Researcher: The target is a helix-turn-helix domain-containing protein from Blautia: MAKYKAQITEMDIEIIKKMAANDMNVTQTALGLNYHRNTVVYHLEKIERITGHNPYSFYGLVELISKFG

The starting antibody Fv, numbered sequentially along each chain, is: VH: EVKLEESGGGLVQAGGSMKLSCVASGFTFSKHAFNWVRQSPEKGLEWVAEIWNKRNNYATHYAESVKGRFSISRDDSRSTVYLQMNNLRAEDTGIYYCTRDSIVNPLTMDYWGQGTSVTVSS VL: DIVLTQSPASLAVSPGQRATISCRPSESVTEDGVNFLNWFQQKPGQPPKLLIYAGSNLESGVPARFTGSGSGTDFSLNIHPMEEDDIAMYFCQQSISTSYTFGGGTKLEIK

Predicted structure:
């Protein structure tokens, strides 16, 4: 758990929370952040690679929010 | 060795249909997203379509110029990407490349096939 | 769509000298400190080959004489020292938008 925190940025955490708030919808998440969709995709792929949890899925987001939320 | 091998190109009349295939080997196909990119002397390099992996619900996106006419698909069990092209036009003529997206560096076309030639005659 | 304007369209550079190719997106391709700008090399009869990703990162197996720099709407590919093996077309490409686009290309020749 501690090994992830140095690599996960505040923007990553904000994206995780917005994914949960937007029912795992990448486009809605990007609109809510005023970012391009592919910026959000870039961060979601990085988050999964670093943490091993799938931020596109319900169970993955539950794990991510409990760790970083 | 990473390999992407396109096939299915050739000569087709305007209004016709054609299906391209891209067979992949040397890497874990199911983890990657893929694209079709075409090239012509008149328009240069032009992205055509993308298809994402299972984790991203196999989401697809298309260039406006082909939307409604082209359909990208994949069969992970056969490590193959397809491009169904309908209602072909002269401006669809070009070399069609299959590309993969990098896992480590997302949104980066890190490997390209040799391409397959498509010629649309009037 | 984001238009990528490359300049010059063609240049000739003496071996050992510096070649500089510009790419100017019509809107910023940098977001949250990430540059969504790639560079490709294409030699005759071959597919494009990735050189630089995310503005400045060198792809594995690409010689260190290739350097990418810039951000936002102003990017450069620098080749120093220029070698005959570098004769090719060079394209920039943005990946911030799902309607990915490429620059028109720059033809690099030996002077």
């Amino acid at each position: 758990m501690a090994k992830y925190k140095a690599q996960i940025t505040e923007m990553d955490i904000e994206i995780i929370k917005k994914m949960a708030a937007n029912d795992m919808n990448v486009t809605q998440t990007a609109l809510g952040l005023n970012y391009h969709r592919n910026t959000v995709v870039y961060h979601l792929e990085k988050i999964e690679r670093i943490t091993g949890h799938n931020p596109y899925s319900f169970y993955g987001l539950v794990e991510l929010i409990s760790k970083f939320g | 060795e990473v390999k992407l091998e396109e096939s299915g190109g050739g000569l087709v009349q305007a209004g016709g249909s054609m299906k391209l295939s891209c067979v992949a080997s040397g890497f874990t196909f199911s983890k990657h997203a893929f694209n079709w990119v075409r090239q012509s002397p008149e328009k240069g390099l032009e992205w055509v379509a993308e298809i994402w992996n299972k984790r991203n619900n196999y989401a697809t996106h298309y260039a406006e110029s082909v939307k409604g006419r082209f359909s990208i698909s994949r069969d992970d069990s056969r490590s193959t990407v397809y491009l169904q092209m309908n209602n072909l036009r002269a401006e669809d003529t070009g070399i069609y490349y299959c590309t993969r997206d990098s896992i480590v560096n997302p949104l980066t076309m890190d490997y390209w096939g040799q391409g397959t030639s498509v010629t649309v005659s009037s | 769509d984001i238009v990528l304007t490359q300049s010059p369209a063609s240049l000739a550079v003496s071996p050992g000298q510096r070649a500089t190719i510009s790419c100017r997106p019509s809107e910023s391709v940098t977001e949250d400190g990430v540059n969504f700008l790639n560079w490709f090399q294409q030699k005759p009869g071959q597919p494009p080959k990735l050189l630089i990703y995310a503005g400045s990162n060198l792809e594995s197996g690409v010689p260190a004489r290739f350097t990418g720099s810039g951000s936002g709407t102003d990017f450069s590919l620098n080749i120093h020292p220029m070698e005959e093996d570098d004769i090719a077309m060079y394209f920039c490409q943005q990946s911030i938008s799902t309607s990915y686009t490429f620059g028109g290309g720059t033809k690099l020749e030996i002077k």

Modeller: All structures and binding effects here are computed predictions, untested by experiment.

Researcher: The first trial is light-chain T98D, in CDR-L3, where threonine grazes target N38. What happens?

Modeller: It is predicted to improve binding and becomes the parent. Aspartate also only grazes N38, so contacts don't explain the gain, though its charge may suit nearby target R37.

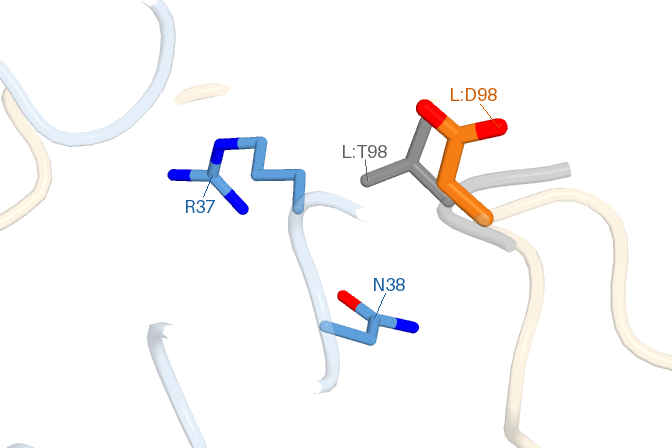
Light-chain T98D beside R37 and N38, with the old side chain gray, the new orange and target residues blue. Throughout, dashed lines are the polar contacts of just the one model drawn; the text goes by what most predictions agree on, which may be fewer bonds.

Researcher: And heavy-chain R55P+V104Y+L107R? R55 salt-bridges target E48 and rests against Y56, V104's backbone hydrogen-bonds to target R49, and L107 contacts target N38.

Modeller: By the model, this is far less likely to bind, so the parent stays. No reliable pose emerges, leaving the cause unclear.

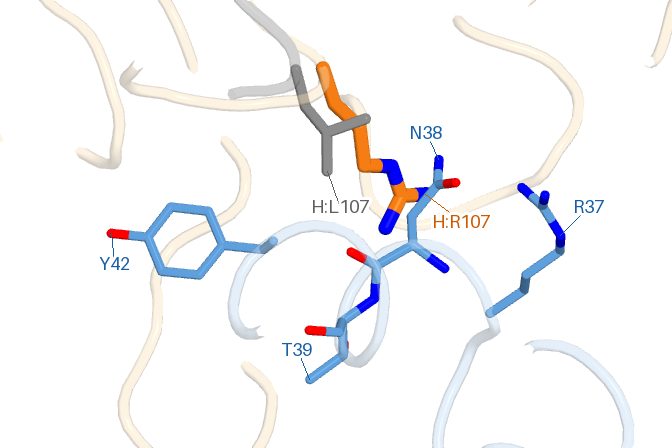
Heavy-chain L107R, overlaid on the parent's pose, near target R37, N38, T39 and Y42.

Researcher: What about heavy-chain R55W+P106Y? R55 pairs with target E48, while P106, in CDR-H3, lies against target Y42 and E45.

Modeller: The pair is predicted to impair binding severely and is dropped. Its placement is uncertain too. Both severe setbacks remove R55, suggesting its charge matters, but neither isolates it.

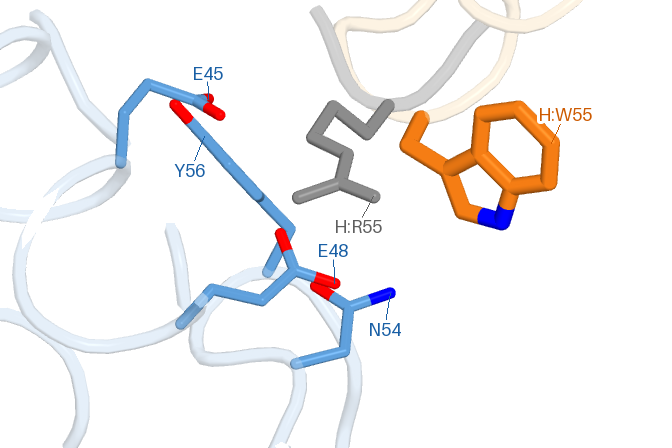
Heavy-chain R55W with target E45, E48, N54 and Y56.

Researcher: Next is heavy-chain N56L + light-chain D32A. N56 skims target V26, R37, V41, E45 and Y56. D32 contacts target M11 and Y35 and hydrogen-bonds to H43.

Modeller: This is expected to enhance affinity, and both carry forward. L56 settles against target Y56, and heavy-chain R55 gains packing with target E48 and N54. A32 keeps the packing and bonds to H43 through its backbone. Less polar side chains may suit these partly hydrophobic patches, though their contributions aren't separated.

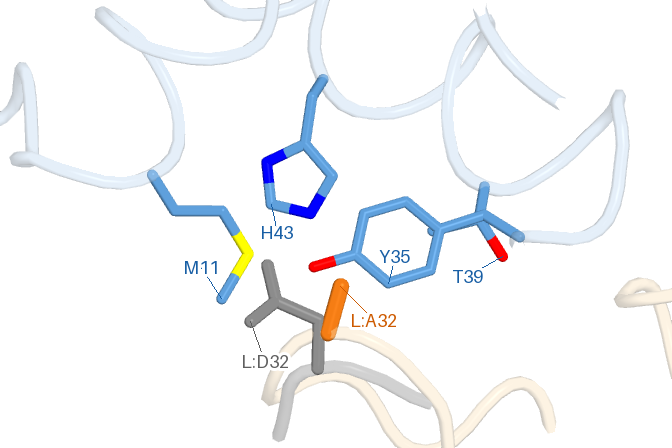
Light-chain D32A among target M11, Y35, T39 and H43.

Researcher: How does light-chain E31M+S95D+I96V fare? E31 hydrogen-bonds to target H36 and T39, S95's backbone bonds to target N38, and I96 leans on H36.

Modeller: It is much less likely to bind, by the model, and is discarded. D95 keeps the backbone bond, but M31 packs without hydrogen bonds and the shorter V96 hardly reaches H36. Light-chain Y100 also loses its bond to N38. The missing polar network is a plausible cause.

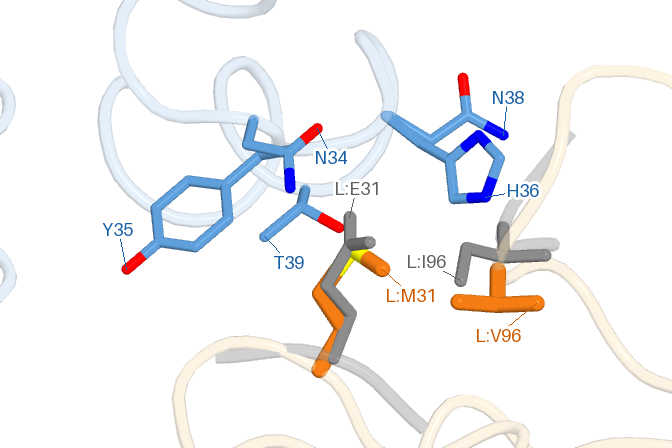
Light-chain E31M+I96V beside target N34, Y35, H36, N38 and T39.

Researcher: And heavy-chain I103V, where isoleucine rests against target R49?

Modeller: Predicted binding is essentially unchanged, so I103 stays. Valine only brushes R49, suggesting that this packing contributes little.

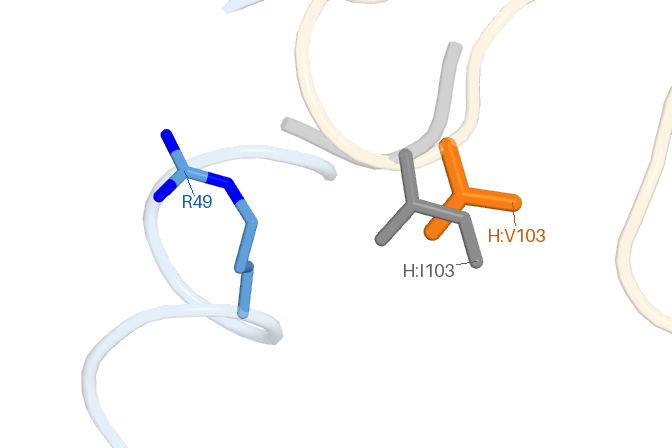
Heavy-chain I103V beside target R49.

Researcher: Consider heavy-chain P106N + light-chain A32W+D98E. P106 contacts target Y42, E45 and K46. A32 touches target M11 and Y35 and bonds to H43, and D98 grazes target N38.

Modeller: The set is expected to reduce affinity and is not kept. E98 gains a salt bridge to target R37, but N106 retains only Y42, W32 loses the H43 bond, and heavy-chain R55 and L107 shed packing. Those losses may outweigh the bridge.

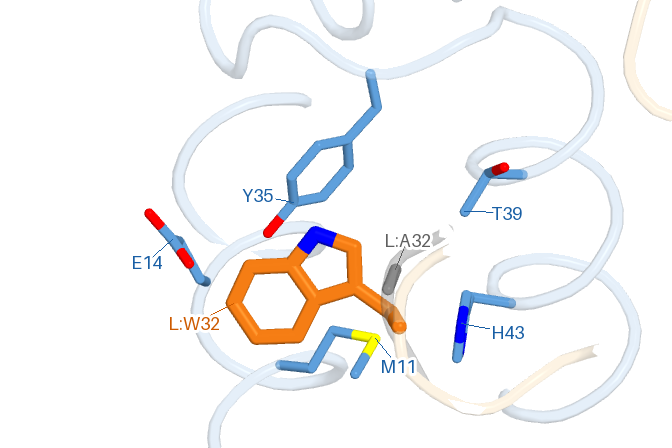
Light-chain A32W among target M11, E14, Y35, T39 and H43.

Researcher: What does light-chain E27Q do? The glutamate just reaches target H36.

Modeller: The model sees about the same chance of binding, and E27 remains. Glutamine is equally peripheral, so charge here seems unimportant.

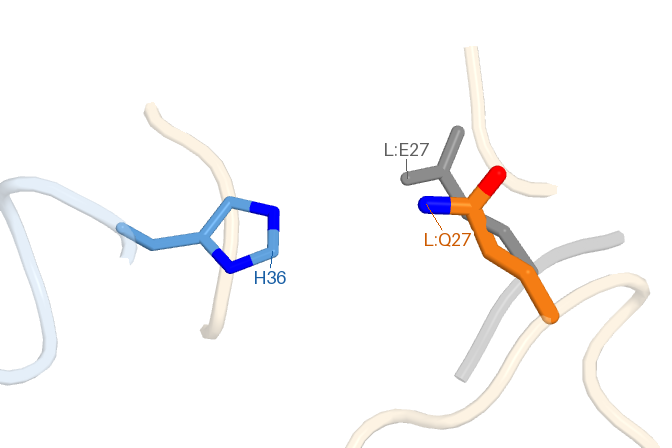
Light-chain E27Q near target H36.

Researcher: Now heavy-chain A33Y+W52R+V104D. A33 has no consistent contact, W52 lies against target V41 and E45, and V104 against target R49.

Modeller: Together they are predicted to improve binding, giving a new parent. Y33 covers V41, R52 hydrogen-bonds to target N38, and D104 packs against R49 and bonds to it through the backbone. Heavy-chain R55 loses its bridge to E45. Tyrosine may take over tryptophan's packing role, freeing position 52 for a polar contact.

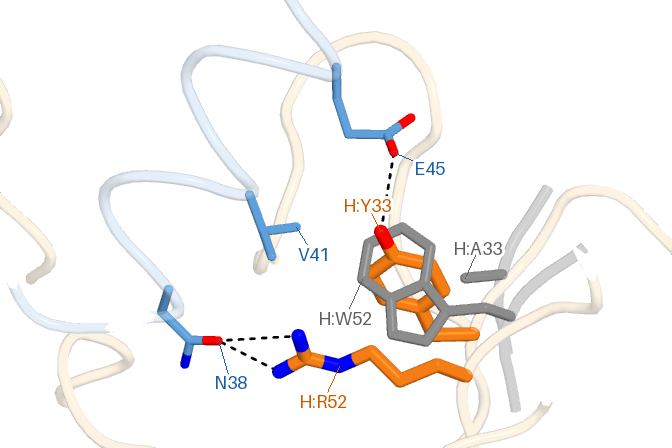
Heavy-chain W52R+A33Y with target N38, V41 and E45.

Researcher: What of heavy-chain L56N+N105T + light-chain D98T? In this parent, L56 contacts target V41, N105 has no steady partner, and D98 salt-bridges target R37 and hydrogen-bonds to N38.

Modeller: That variant is less likely to bind, by the model, so the parent stands. N56 leaves V41, T105 finds no partner, and T98 loses both polar links. Heavy-chain R52 now sits close to R37, so repulsion without the compensating aspartate may contribute.

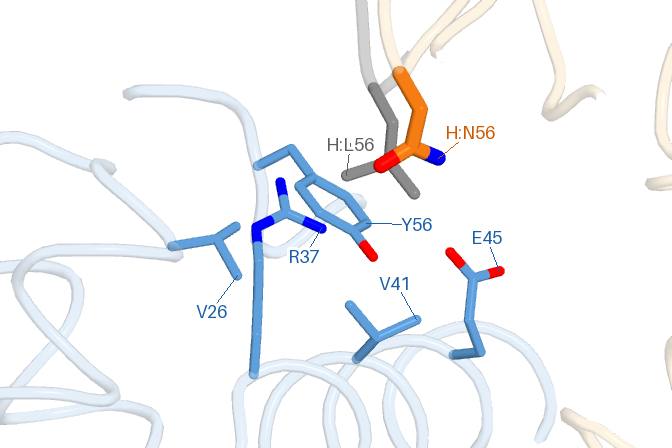
Heavy-chain L56N near target V26, R37, V41, E45 and Y56.

Researcher: And heavy-chain R52F+L56N? In CDR-H2, R52 bonds to target N38 and L56 contacts target V41.

Modeller: Reduced affinity is expected, and neither is retained. F52 lies against target R37 and V41, N56 shifts to target Y56, and heavy-chain Y33 loses V41. New salt bridges form elsewhere, apparently without compensating for the lost N38 bond and altered packing.

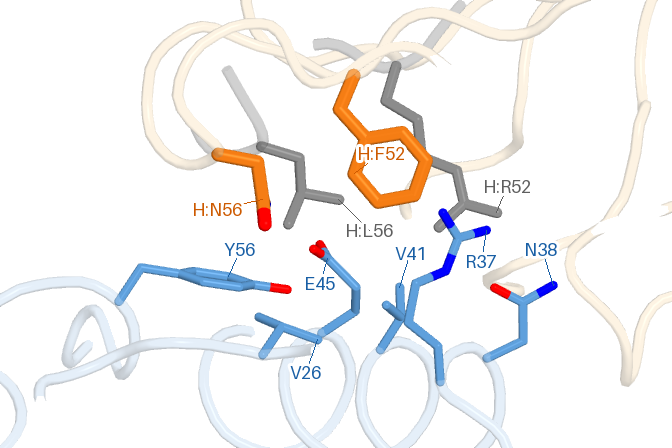
Heavy-chain R52F+L56N with target V26, R37, N38, V41, E45 and Y56.

Researcher: Does light-chain S97Q matter? Serine's backbone hydrogen-bonds to target N38.

Modeller: It leaves predicted affinity much as it was, so S97 stays. Glutamine preserves the bond, probably because the side chain isn't involved.

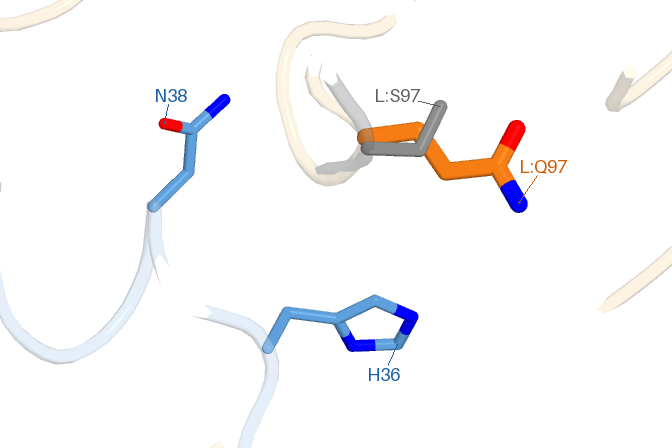
Light-chain S97Q beside target H36 and N38.

Researcher: Take heavy-chain D104I + light-chain E31R. D104 packs against target R49 with a backbone bond, while E31 hydrogen-bonds to target H36 and T39.

Modeller: This is predicted to impair binding sharply and is set aside. I104 keeps both R49 contacts. R31 still packs against target Y35 and T39, but trades its hydrogen bonds for one to target N34's backbone. Arginine cannot accept hydrogen bonds as glutamate does, making it the likelier cause, though not isolated.

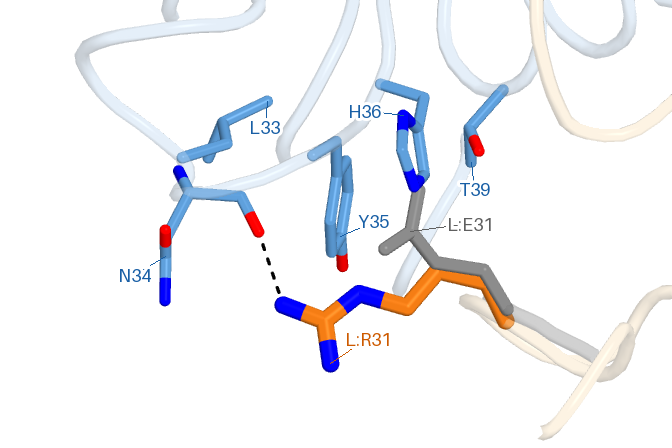
Light-chain E31R among target L33, N34, Y35, H36 and T39.

Researcher: And heavy-chain D104E, where aspartate has that packing and backbone bond with target R49?

Modeller: No real change in affinity is expected, and D104 remains. Glutamate keeps the bond without the packing, which suggests the packing is dispensable.

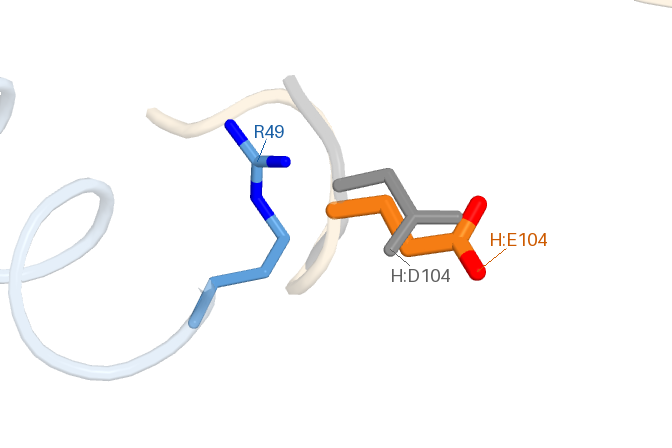
Heavy-chain D104E beside target R49.

Researcher: How about heavy-chain L56I + light-chain D98N? L56 contacts target V41, and D98 engages target R37 and N38.

Modeller: The model finds it less likely to bind, so the parent holds. Neutral N98 keeps the N38 bond but loses the R37 salt bridge. I56 moves to target Y56, heavy-chain Y33 leaves V41, and light-chain S97 releases N38. Either the lost charge or the changed branching could be responsible.

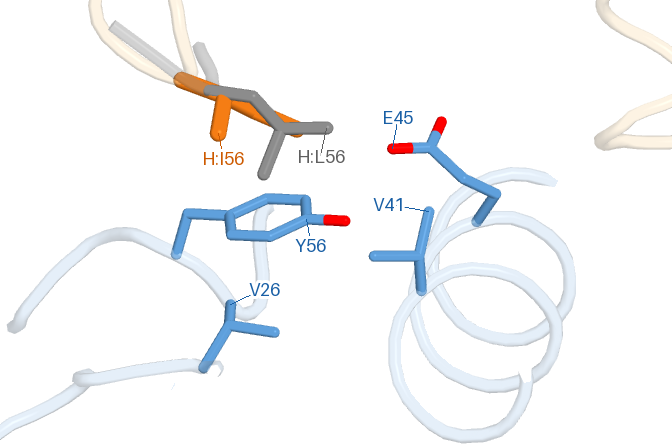
Heavy-chain L56I near target V26, V41, E45 and Y56.

Researcher: What happens with heavy-chain R52L, where arginine hydrogen-bonds to target N38?

Modeller: Leucine is predicted to impair binding, and R52 stays. L52 loses that bond and only grazes target R37, which now pairs with heavy-chain E50 instead of light-chain D98. Arginine probably helps both by bonding to N38 and by supporting the surrounding charge pairing.

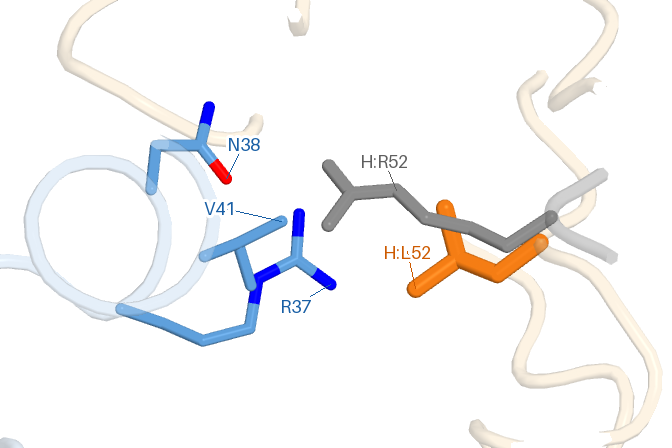
Heavy-chain R52L with target R37, N38 and V41.

Researcher: Which design is best overall?

Modeller: The one carrying heavy-chain A33Y+W52R+N56L+V104D and light-chain D32A+T98D. By the model, it is far more likely to bind than the start, and its interface is confidently predicted.

Its sequence is: VH: EVKLEESGGGLVQAGGSMKLSCVASGFTFSKHYFNWVRQSPEKGLEWVAEIRNKRLNYATHYAESVKGRFSISRDDSRSTVYLQMNNLRAEDTGIYYCTRDSIDNPLTMDYWGQGTSVTVSS VL: DIVLTQSPASLAVSPGQRATISCRPSESVTEAGVNFLNWFQQKPGQPPKLLIYAGSNLESGVPARFTGSGSGTDFSLNIHPMEEDDIAMYFCQQSISDSYTFGGGTKLEIK

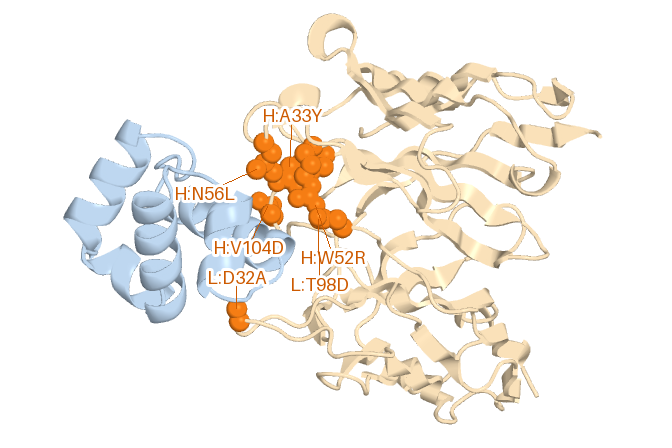
The final complex, with the target pale blue, the binder pale orange and substituted side chains as orange spheres.

Researcher: So what does this target want from a binder?

Modeller: The predictions favor hydrogen bonds around target N38, from heavy-chain R52, light-chain D98 and the backbones of light-chain S95 and S97. Single substitutions support arginine at heavy-chain 52 and aspartate at light-chain 98, which also pairs with target R37.

Evidence from combined substitutions favors light-chain E31 as an acceptor for target H36 and T39, and heavy-chain R55 as a positive partner for target E48. It also favors heavy-chain Y33 and L56 covering target V41, heavy-chain P106 against target Y42, and a small light-chain A32 beside target Y35 and H43.

Conservative changes look tolerable at light-chain 27 and 97 and heavy-chain 103 and 104. The predictions argue against hydrophobic replacements for heavy-chain R52 and, less directly, against removing the charges of heavy-chain R55 or light-chain E31 and D98.